The target was a bacterial rhodanese domain-containing protein.

Target sequence: MKLGYTDVYCFRGGIPEWRSFSYPMVVNEASMKMRIKKLKPKKLAKLMKKTDIFVVDVRPKDFKRDSSFIIGSIHCPLLDLTERYHEFPKDKQIVLTDWAMRQSPLAAKYLINEGYPVIGVLKGGIERWKHDNLPVENR

Starting nanobody (VHH), numbered sequentially along its chain: QVQLVESGGGLVQPGRSLRLSCAASGYDVEYLVMAWYRQAPGKQRELVASIYTGGFTKYADSVKGRFTISRDNGKNTVYLQMNSLKPEDTAVYYCNVPQSRYWGQGTQVTVSS

The predicted pose of the binder on its target:
Amino acid sequence: MKLGYTDVYCFRGGIPEWRSFSYPMVVNEASMKMRIKKLKPKKLAKLMKKTDIFVVDVRPKDFKRDSSFIIGSIHCPLLDLTERYHEFPKDKQIVLTDWAMRQSPLAAKYLINEGYPVIGVLKGGIERWKHDNLPVENR
Amino acid sequence: QVQLVESGGGLVQPGRSLRLSCAASGYDVEYLVMAWYRQAPGKQRELVASIYTGGFTKYADSVKGRFTISRDNGKNTVYLQMNSLKPEDTAVYYCNVPQSRYWGQGTQVTVSS
């Protein structure tokens, strides 16, 4: 078996291949060129007052540092995204977040490729959102 | 309180060009995914082009290479440049955001010899 790390997440039917299993959704090369808008927390909060924004938090299930979420947001860990993304509305503007914006841009690119109207990621993640004293709920 | 006003349609001969405009108020087009749709008589409304906040664009296969969506954030306006028009492009064209339940009047494009 010979493998190389690629930026492409795929299952090949019946053929085991070494891939970058640390990144369950690796976007194609064209998607790597996408620029993802980074929305400052106060800007996102203002948009949410005017528009029905669907917020997705991609933090892992076992993220122990913090149990707070943006009010009304959906928790979909990054590892689950490829199986659960079809649950998301295609007719709502979508924002991705995580703790500190390390994984959310990848999730955003994936959803854009799947035809979802992603407007950006939360700049600085939940960490900055909380630093700006914006509302959360505990789960 | 969002308003999206389409303009720039008309009657043109095949092979000609038109530029449609969508003036927005109530929202900043810079921060939303914006799209153009069209509806021909007796057909369902279809997505023609989308522009994402980072500038990434998508097109229906039937218009790729002929149509270009763009945005001017300073004028809060979205455009559709339509080149090499064909009779099958005849439709009412609408701009919108994906979640809006409101549709404007649209702008009629008729491509006829």
């Amino acid at each position: 078996m010979k493998l190389g790390y690629t930026d492409v997440y795929c299952f090949r039917g019946g053929i085991p291949e070494w891939r970058s299993f640390s990144y369950p959704m690796v976007v194609n090369e064209a998607s790597m060129k996408m620029r993802i808008k980074k929305l400052k927390p106060k800007k996102l909060a203002k948009l949410m007052k005017k528009t029905d924004i669907f917020v997705v938090d991609v933090r892992p299930k076992d993220f122990k540092r913090d149990s707070s979420f943006i009010i009304g947001s959906i928790h979909c860990p990054l590892l689950d995204l490829t199986e659960r993304y079809h649950e998301f509305p295609k007719d709502k503007q979508i924002v991705l977040t995580d703790w500190a914006m390390r994984q959310s841009p990848l999730a955003a690119k994936y959803l854009i490729n799947e035809g979802y109207p992603v407007i950006g990621v939360l700049k600085g993640g939940i960490e900055r959102w909380k630093h700006d004293n914006l509302p959360v709920e505990n789960r | 309180q969002v308003q999206l006003v389409e303009s720039g349609g008309g009657l043109v001969q095949p092979g000609r060009s038109l530029r449609l405009s969508c003036a927005a108020s109530g929202y900043d087009v810079e921060y939303l995914v914006m799209a153009w749709y069209r509806q021909a008589p007796g057909k369902q409304r279809e997505l023609v082009a989308s522009i994402y906040t980072g500038g990434f664009t998508k097109y229906a296969d039937s218009v790729k290479g002929r149509f270009t969506i763009s945005r001017d954030n300073g004028k809060n306006t979205v455009y559709l440049q339509m080149n090499s028009l064909k009779p099958e492009d005849t439709a009412v064209y609408y701009c919108n955001v994906p979640q809006s339940r409101y549709w404007g009047q649209g702008t009629q494009v008729t491509v006829s010899s």

Every structure and outcome here came from computer prediction, and none was measured at the bench.

## Candidate 1: Y52M and P98K

We begin with Y52M in the nanobody's CDR2, paired with P98K in CDR3. Predicted binding was much weaker. In the parent sequence, Y52 lay against the target's I112 and hydrogen-bonded to the backbone of target Y116, while P98 rested on target P117. The variant could not be placed reliably on the target. Methionine lacks tyrosine's ring and hydroxyl, and lysine swaps a rigid residue for a flexible, charged one, so either could have been responsible.

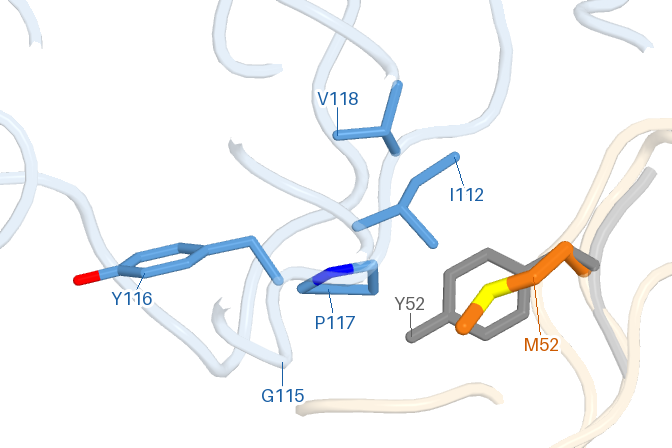
Y52M, overlaid on the parent's pose near target I112, Y116 and P117, with the old side chain in gray, the new one in orange and target residues in blue. Dashes in these pictures mark polar contacts in a single prediction; the text counts only contacts that most of the models share.

## Candidate 2: Y31N

The CDR1 substitution Y31N was computed to be unfavorable. The tyrosine had nestled among the target's K37, L39, K43 and L47, where leucines and the carbon stems of lysines offer a greasy surface. Asparagine kept only a hydrogen bond to K43, and the salt bridges from binder D28 to target K43 and binder E30 to target K37 disappeared. A small polar group was probably a poor replacement for a broad ring here.

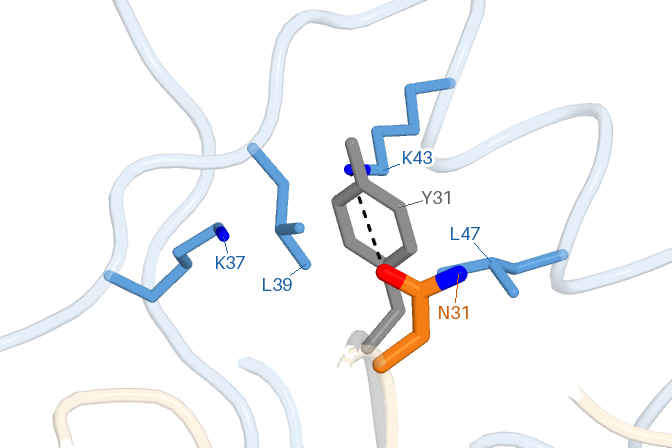
Y31N beside target K37, L39, K43 and L47.

## Candidate 3: E30L and Y52R

With E30L in CDR1 and Y52R in CDR2, the nanobody was far less likely to bind, by the model. No dependable arrangement of the complex emerged. Leucine could not reproduce E30's salt bridge to target K37, and arginine brought a charge to where Y52 had covered the target's hydrophobic I112. The pair left their separate costs unresolved.

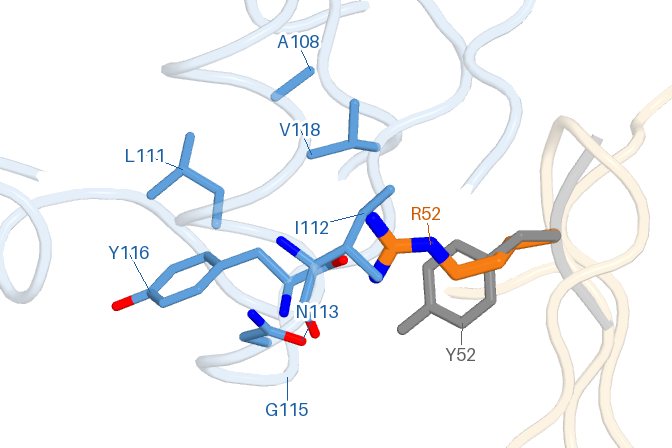
Y52R, superimposed on the parent's pose, near target I112, N113 and Y116.

## Candidate 4: L32Y

L32Y, in CDR1, left predicted affinity essentially unchanged. Leucine had leaned on Q93, in a strand of the target. Tyrosine kept that contact, reached target L47 and T51, and hydrogen-bonded to T51, but the salt bridge between binder D28 and target K43 was lost. Gains and losses may have canceled, a reminder that extra contacts need not improve a design. The parent sequence stayed as it was.

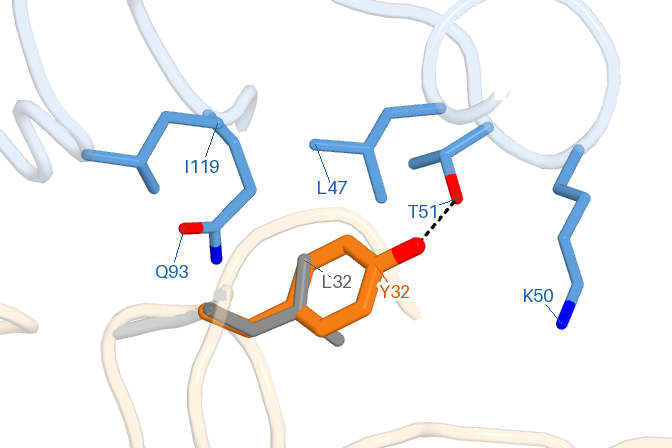
L32Y with target L47, T51 and Q93.

## Candidate 5: F56D and P98N

Next came F56D in CDR2 and P98N in CDR3, a pair that underperformed badly in silico. F56 had sat against the target's M34 and I112, and P98 against its P117. Both replacements were small and polar, and the model could no longer settle on a binding mode. Aspartate seemed especially ill suited to nonpolar neighbors, although its effect was not separated from that of asparagine.

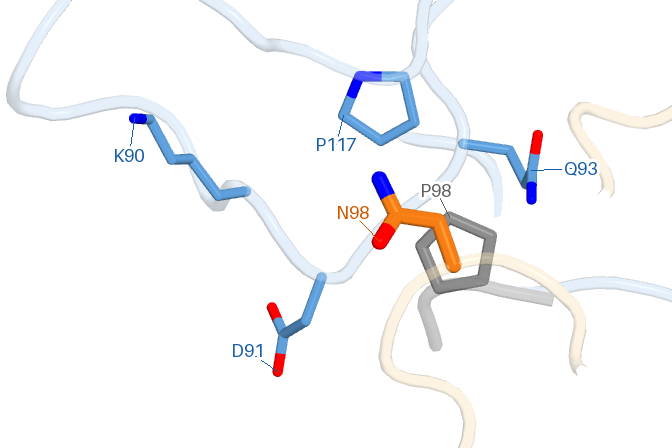
P98N, laid over the parent's pose, near target D91, Q93 and P117.

## Candidate 6: Y52H

Predicted affinity fell sharply when Y52H was made alone in CDR2. The position of the nanobody on the target became uncertain. Histidine is aromatic and can form hydrogen bonds, but it is shorter and more polar than tyrosine. It probably could not both cover target I112 and reach the backbone of target Y116, which suggested that having a ring was not enough.

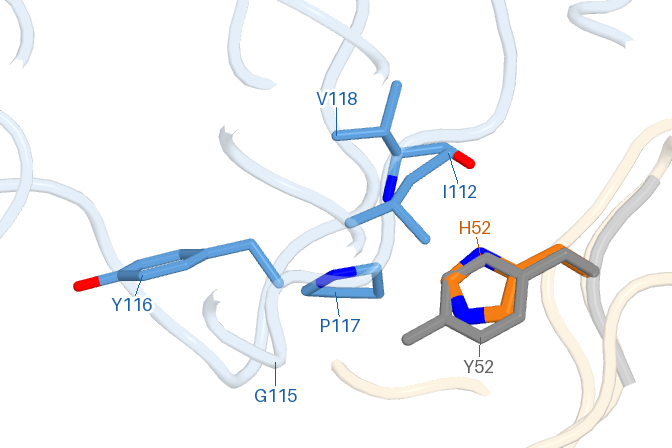
Y52H near target I112, Y116 and P117.

## Candidate 7: F56R

Another lone CDR2 substitution, F56R, was computed to be strongly unfavorable. Phenylalanine had offered a flat, nonpolar face to target M34 and I112, and with arginine the complex had no trustworthy geometry. Like the earlier aspartate variant, this one put a charge against a hydrophobic patch. With both signs faring poorly, the likeliest reading was that the site preferred a nonpolar side chain.

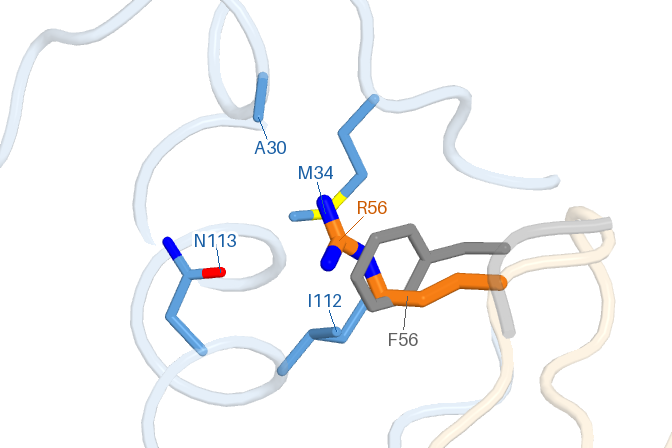
F56R near target M34, I112 and N113.

## Candidate 8: Y27D and Y52E

Y27D in CDR1, combined with Y52E in CDR2, made binding much less likely, by the model. Y27 had lain along the target's helical residue K50 and hydrogen-bonded to its backbone. An aspartate might in principle pair with that lysine, but no reliable complex formed to show it. Glutamate also removed the ring beside target I112. Given the Y52H result, that loss may have been sufficient, and Y27D could not be judged separately.

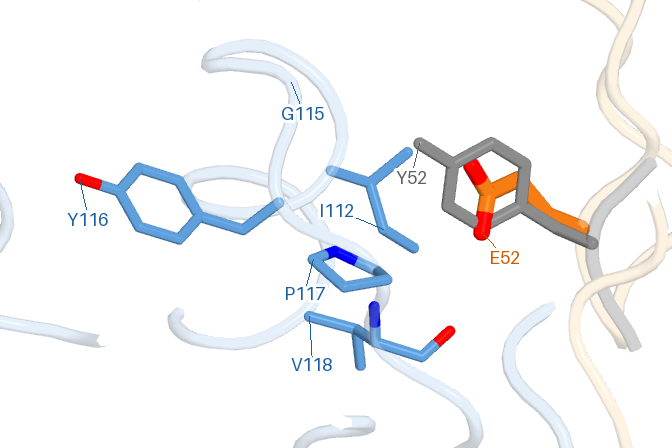
Y52E near target I112, Y116 and P117.

## Candidate 9: G26P and L32I

The CDR1 substitutions G26P and L32I together gave far weaker predicted binding. G26 had only grazed target K50, L32 had rested against target Q93, and the variant's placement was unreliable. Those modest contacts did not explain so large a drop. Proline restricts the backbone and isoleucine branches close to it, so either might have distorted the loop.

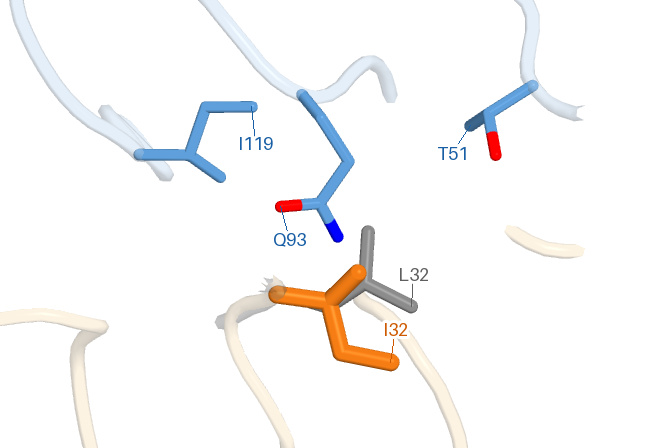
L32I, overlaid on the parent's pose, near target T51, Q93 and I119.

## Candidate 10: Y52N

On its own, Y52N in CDR2 underperformed the parent sequence by a wide margin in silico. The model found no convincing way to dock it. Asparagine can hydrogen-bond, but it has little nonpolar surface for target I112 and far less reach toward the backbone of target Y116. As with histidine, the result suggested that tyrosine's length, ring and hydroxyl worked as a unit.

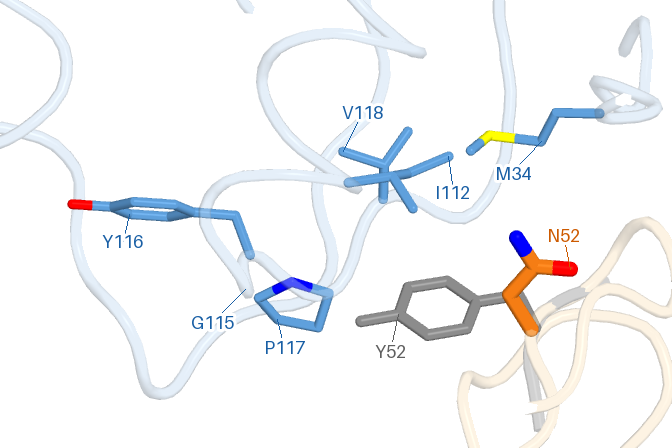
Y52N near target I112, Y116 and P117.

## Candidate 11: P98W

With P98W in CDR3, predicted binding was stronger. Tryptophan preserved the contact with target P117 and added a hydrogen bond to the backbone of target K90. Aromatic rings sit well against proline, and the indole also carries a hydrogen-bond donor, which may explain its fit. The earlier lysine and asparagine lacked such a ring, though both had come with other substitutions. This variant became the parent sequence.

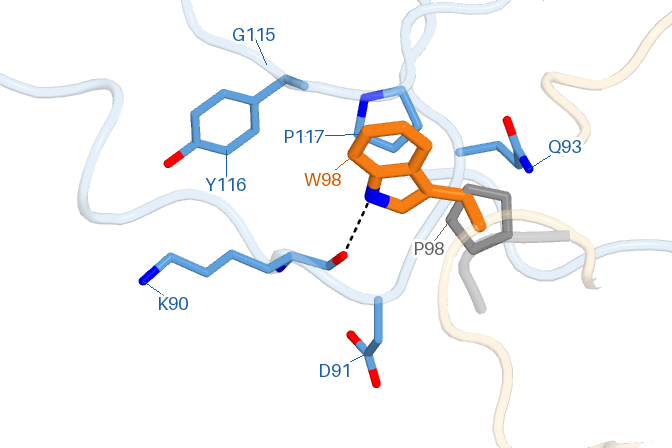
P98W beside target K90, Q93 and P117.

## Candidate 12: T53E

T53E, in CDR2 of the new parent, had a much lower predicted affinity. Threonine had fitted against target K37 and I119 while hydrogen-bonding to the I119 backbone. With glutamate, the binding arrangement was left in doubt. A nearby lysine might seem to invite an acid, but the longer, charged side chain probably could not replace a compact hydroxyl so close to the target's main chain.

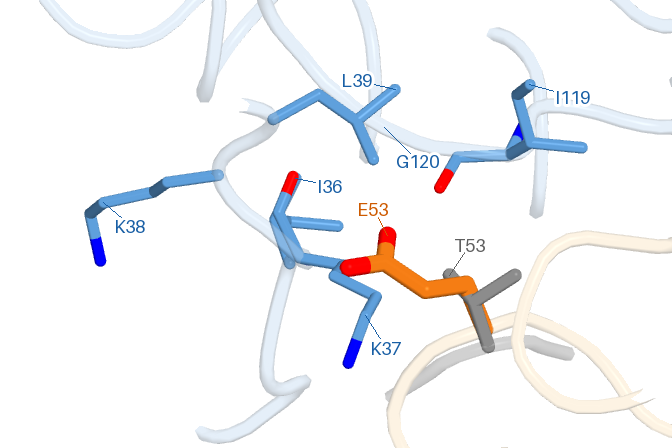
T53E, superimposed on the parent's pose, near target K37, L39 and I119.

## Candidate 13: Q99K and S100T

The neighboring CDR3 substitutions Q99K and S100T outperformed the parent sequence in silico. In that parent, Q99 only brushed target K90 and D91, and S100 had no consistent partner. K99 now lay against target P117, presumably through its carbon stem, while T100 lightly touched target D52, D91, K92 and Q93.

Other contacts shifted too. The binder's W98 traded its hydrogen bond to target K90 for one from its own backbone to target Q93. Binder V33 gained close contact with Q93 as L32 lost it, and binder Y27 reached target T51. The benefit may have come from this broader resettling, and neither substitution could be credited alone. Both were carried forward.

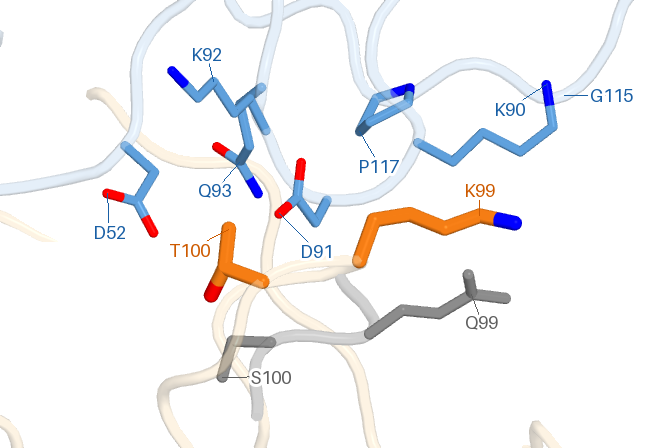
Q99K and S100T with target D52, D91, Q93 and P117.

## Candidate 14: Y27H and K58R

Adding Y27H in CDR1 and K58R in CDR2 made the nanobody more likely to bind, by the model. Histidine stayed against target K50 but gave up tyrosine's contact with T51. K58 had hydrogen-bonded to the backbone of target I112, whereas arginine bonded to the backbones of both I112 and N113 and also lay against N113. Its branched, donor-rich tip is well suited to neighboring carbonyls.

Elsewhere, binder K99 gained a hydrogen bond to the backbone of target G115, while the D28 salt bridge to target K43 and the V33 contact with target I119 were lost. Arginine offered a plausible explanation for the gain, but it was never tested alone. The parent sequence took on both substitutions.

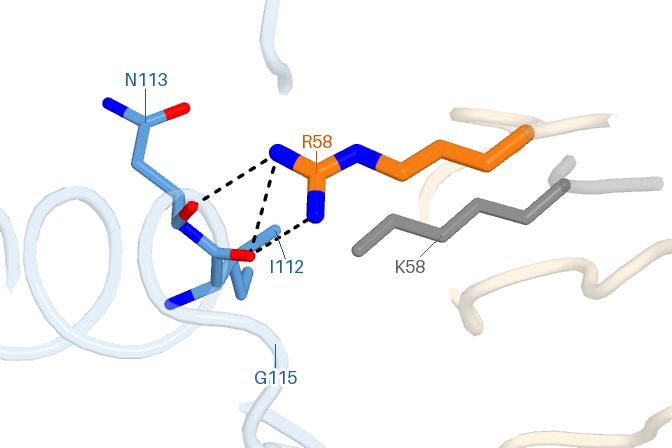
K58R beside target I112, N113 and G115.

## Candidate 15: L32Y and Y52I

L32Y in CDR1 together with Y52I in CDR2 was computed to be highly unfavorable, and the modelled complex was unreliable. In the parent, L32 only skimmed target Q93, while Y52 covered target I112 and P117 and bonded to the Y116 backbone. Because L32Y had been neutral in an earlier background, suspicion fell mainly on Y52I. Isoleucine is hydrophobic but has neither tyrosine's reach nor its hydroxyl.

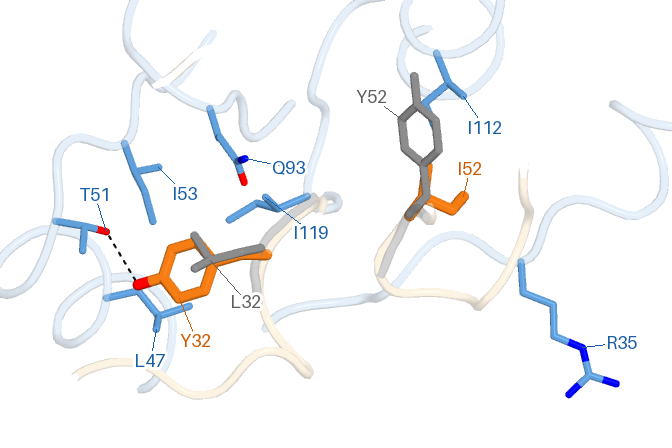
Y52I and L32Y with target L47, T51, Q93 and I112.

## Candidate 16: W98I

For W98I in CDR3, predicted affinity was far lower. Isoleucine retained the backbone hydrogen bond to target Q93 and the contact with P117, but it no longer reached G115. Binder K99 also lost its hydrogen bond to the G115 backbone, and binder R58 lost its close fit against target N113. The broad indole may have supported this whole edge of the interface in a way that a smaller hydrophobic group could not.

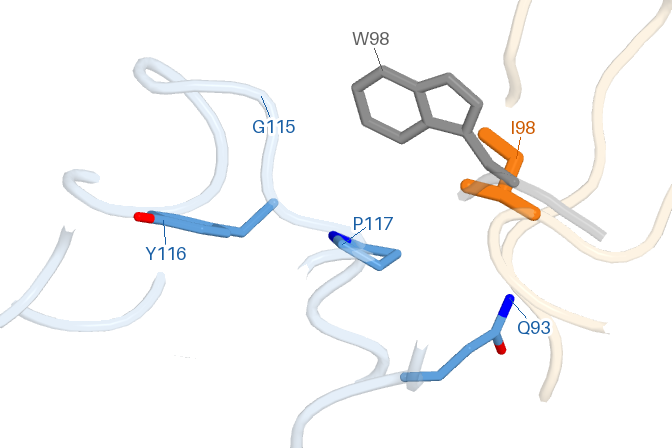
W98I near target Q93, G115 and P117.

## Candidate 17: G26Y and V33H

G26Y and V33H, both in CDR1, underperformed severely in silico, leaving no credible bound arrangement. G26 had no lasting contact with the target, but V33 sat against target Q93 and P117 and hydrogen-bonded through its backbone to Q93. A larger, polar histidine may have crowded that spot, or replacing glycine may have strained the loop. The pair could not distinguish these possibilities.

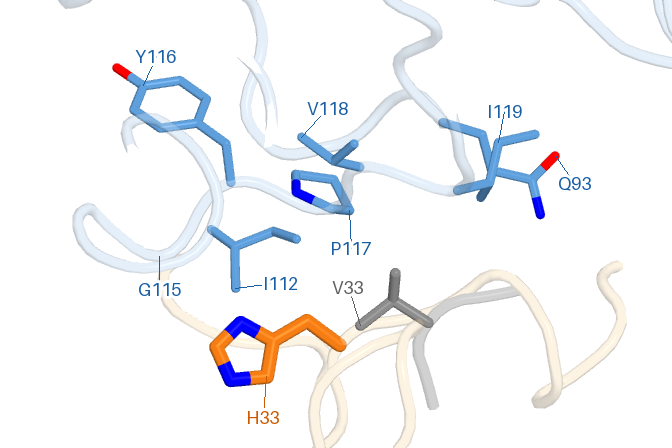
V33H near target Q93, P117 and I119.

## The resulting design

The best design was candidate 14, carrying Y27H, K58R, P98W, Q99K and S100T. Its predicted binding was far stronger than that of the starting nanobody, and its interface was modelled with confidence.

Final sequence: QVQLVESGGGLVQPGRSLRLSCAASGHDVEYLVMAWYRQAPGKQRELVASIYTGGFTRYADSVKGRFTISRDNGKNTVYLQMNSLKPEDTAVYYCNVWKTRYWGQGTQVTVSS

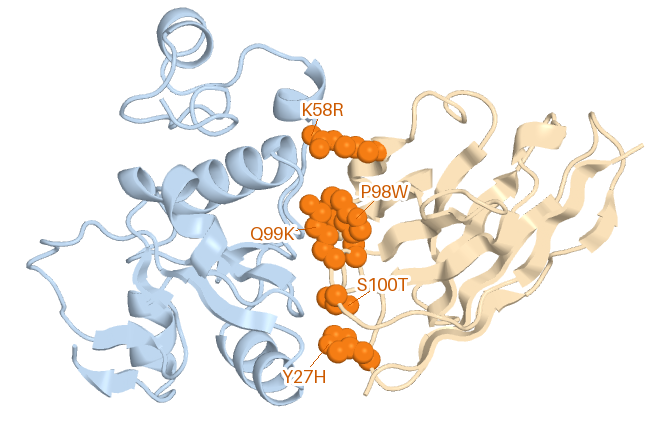
The whole final complex, with the target in pale blue, the binder in pale orange and side chains that differ from the start as orange spheres.

So what did this target want? The predictions favored nonpolar cover of its I112 and P117, combined with hydrogen bonds to the nearby backbone. In CDR2, that meant tyrosine at binder position 52, phenylalanine at 56 against target M34 and I112, and compact threonine at 53 beside target I119. In CDR3, it meant a large aromatic, tryptophan, at 98. Arginine at 58 and lysine at 99 supplied further bonds to the target's backbone, although each was favored only as part of a pair.

In CDR1, the predictions favored an aromatic at binder position 31 among the target's leucines and lysine stems. The best design also kept a small valine at 33 beside target Q93 and P117, and an acidic E30 opposite target K37. Positions 27 and 32 allowed some variation, and the D28 salt bridge appeared dispensable.

The predictions argued against replacing binder Y52, putting a charge at 53 or 56, and shrinking the rings at 31 or 98. They also gave reason for caution with G26, though it was only ever changed alongside another residue.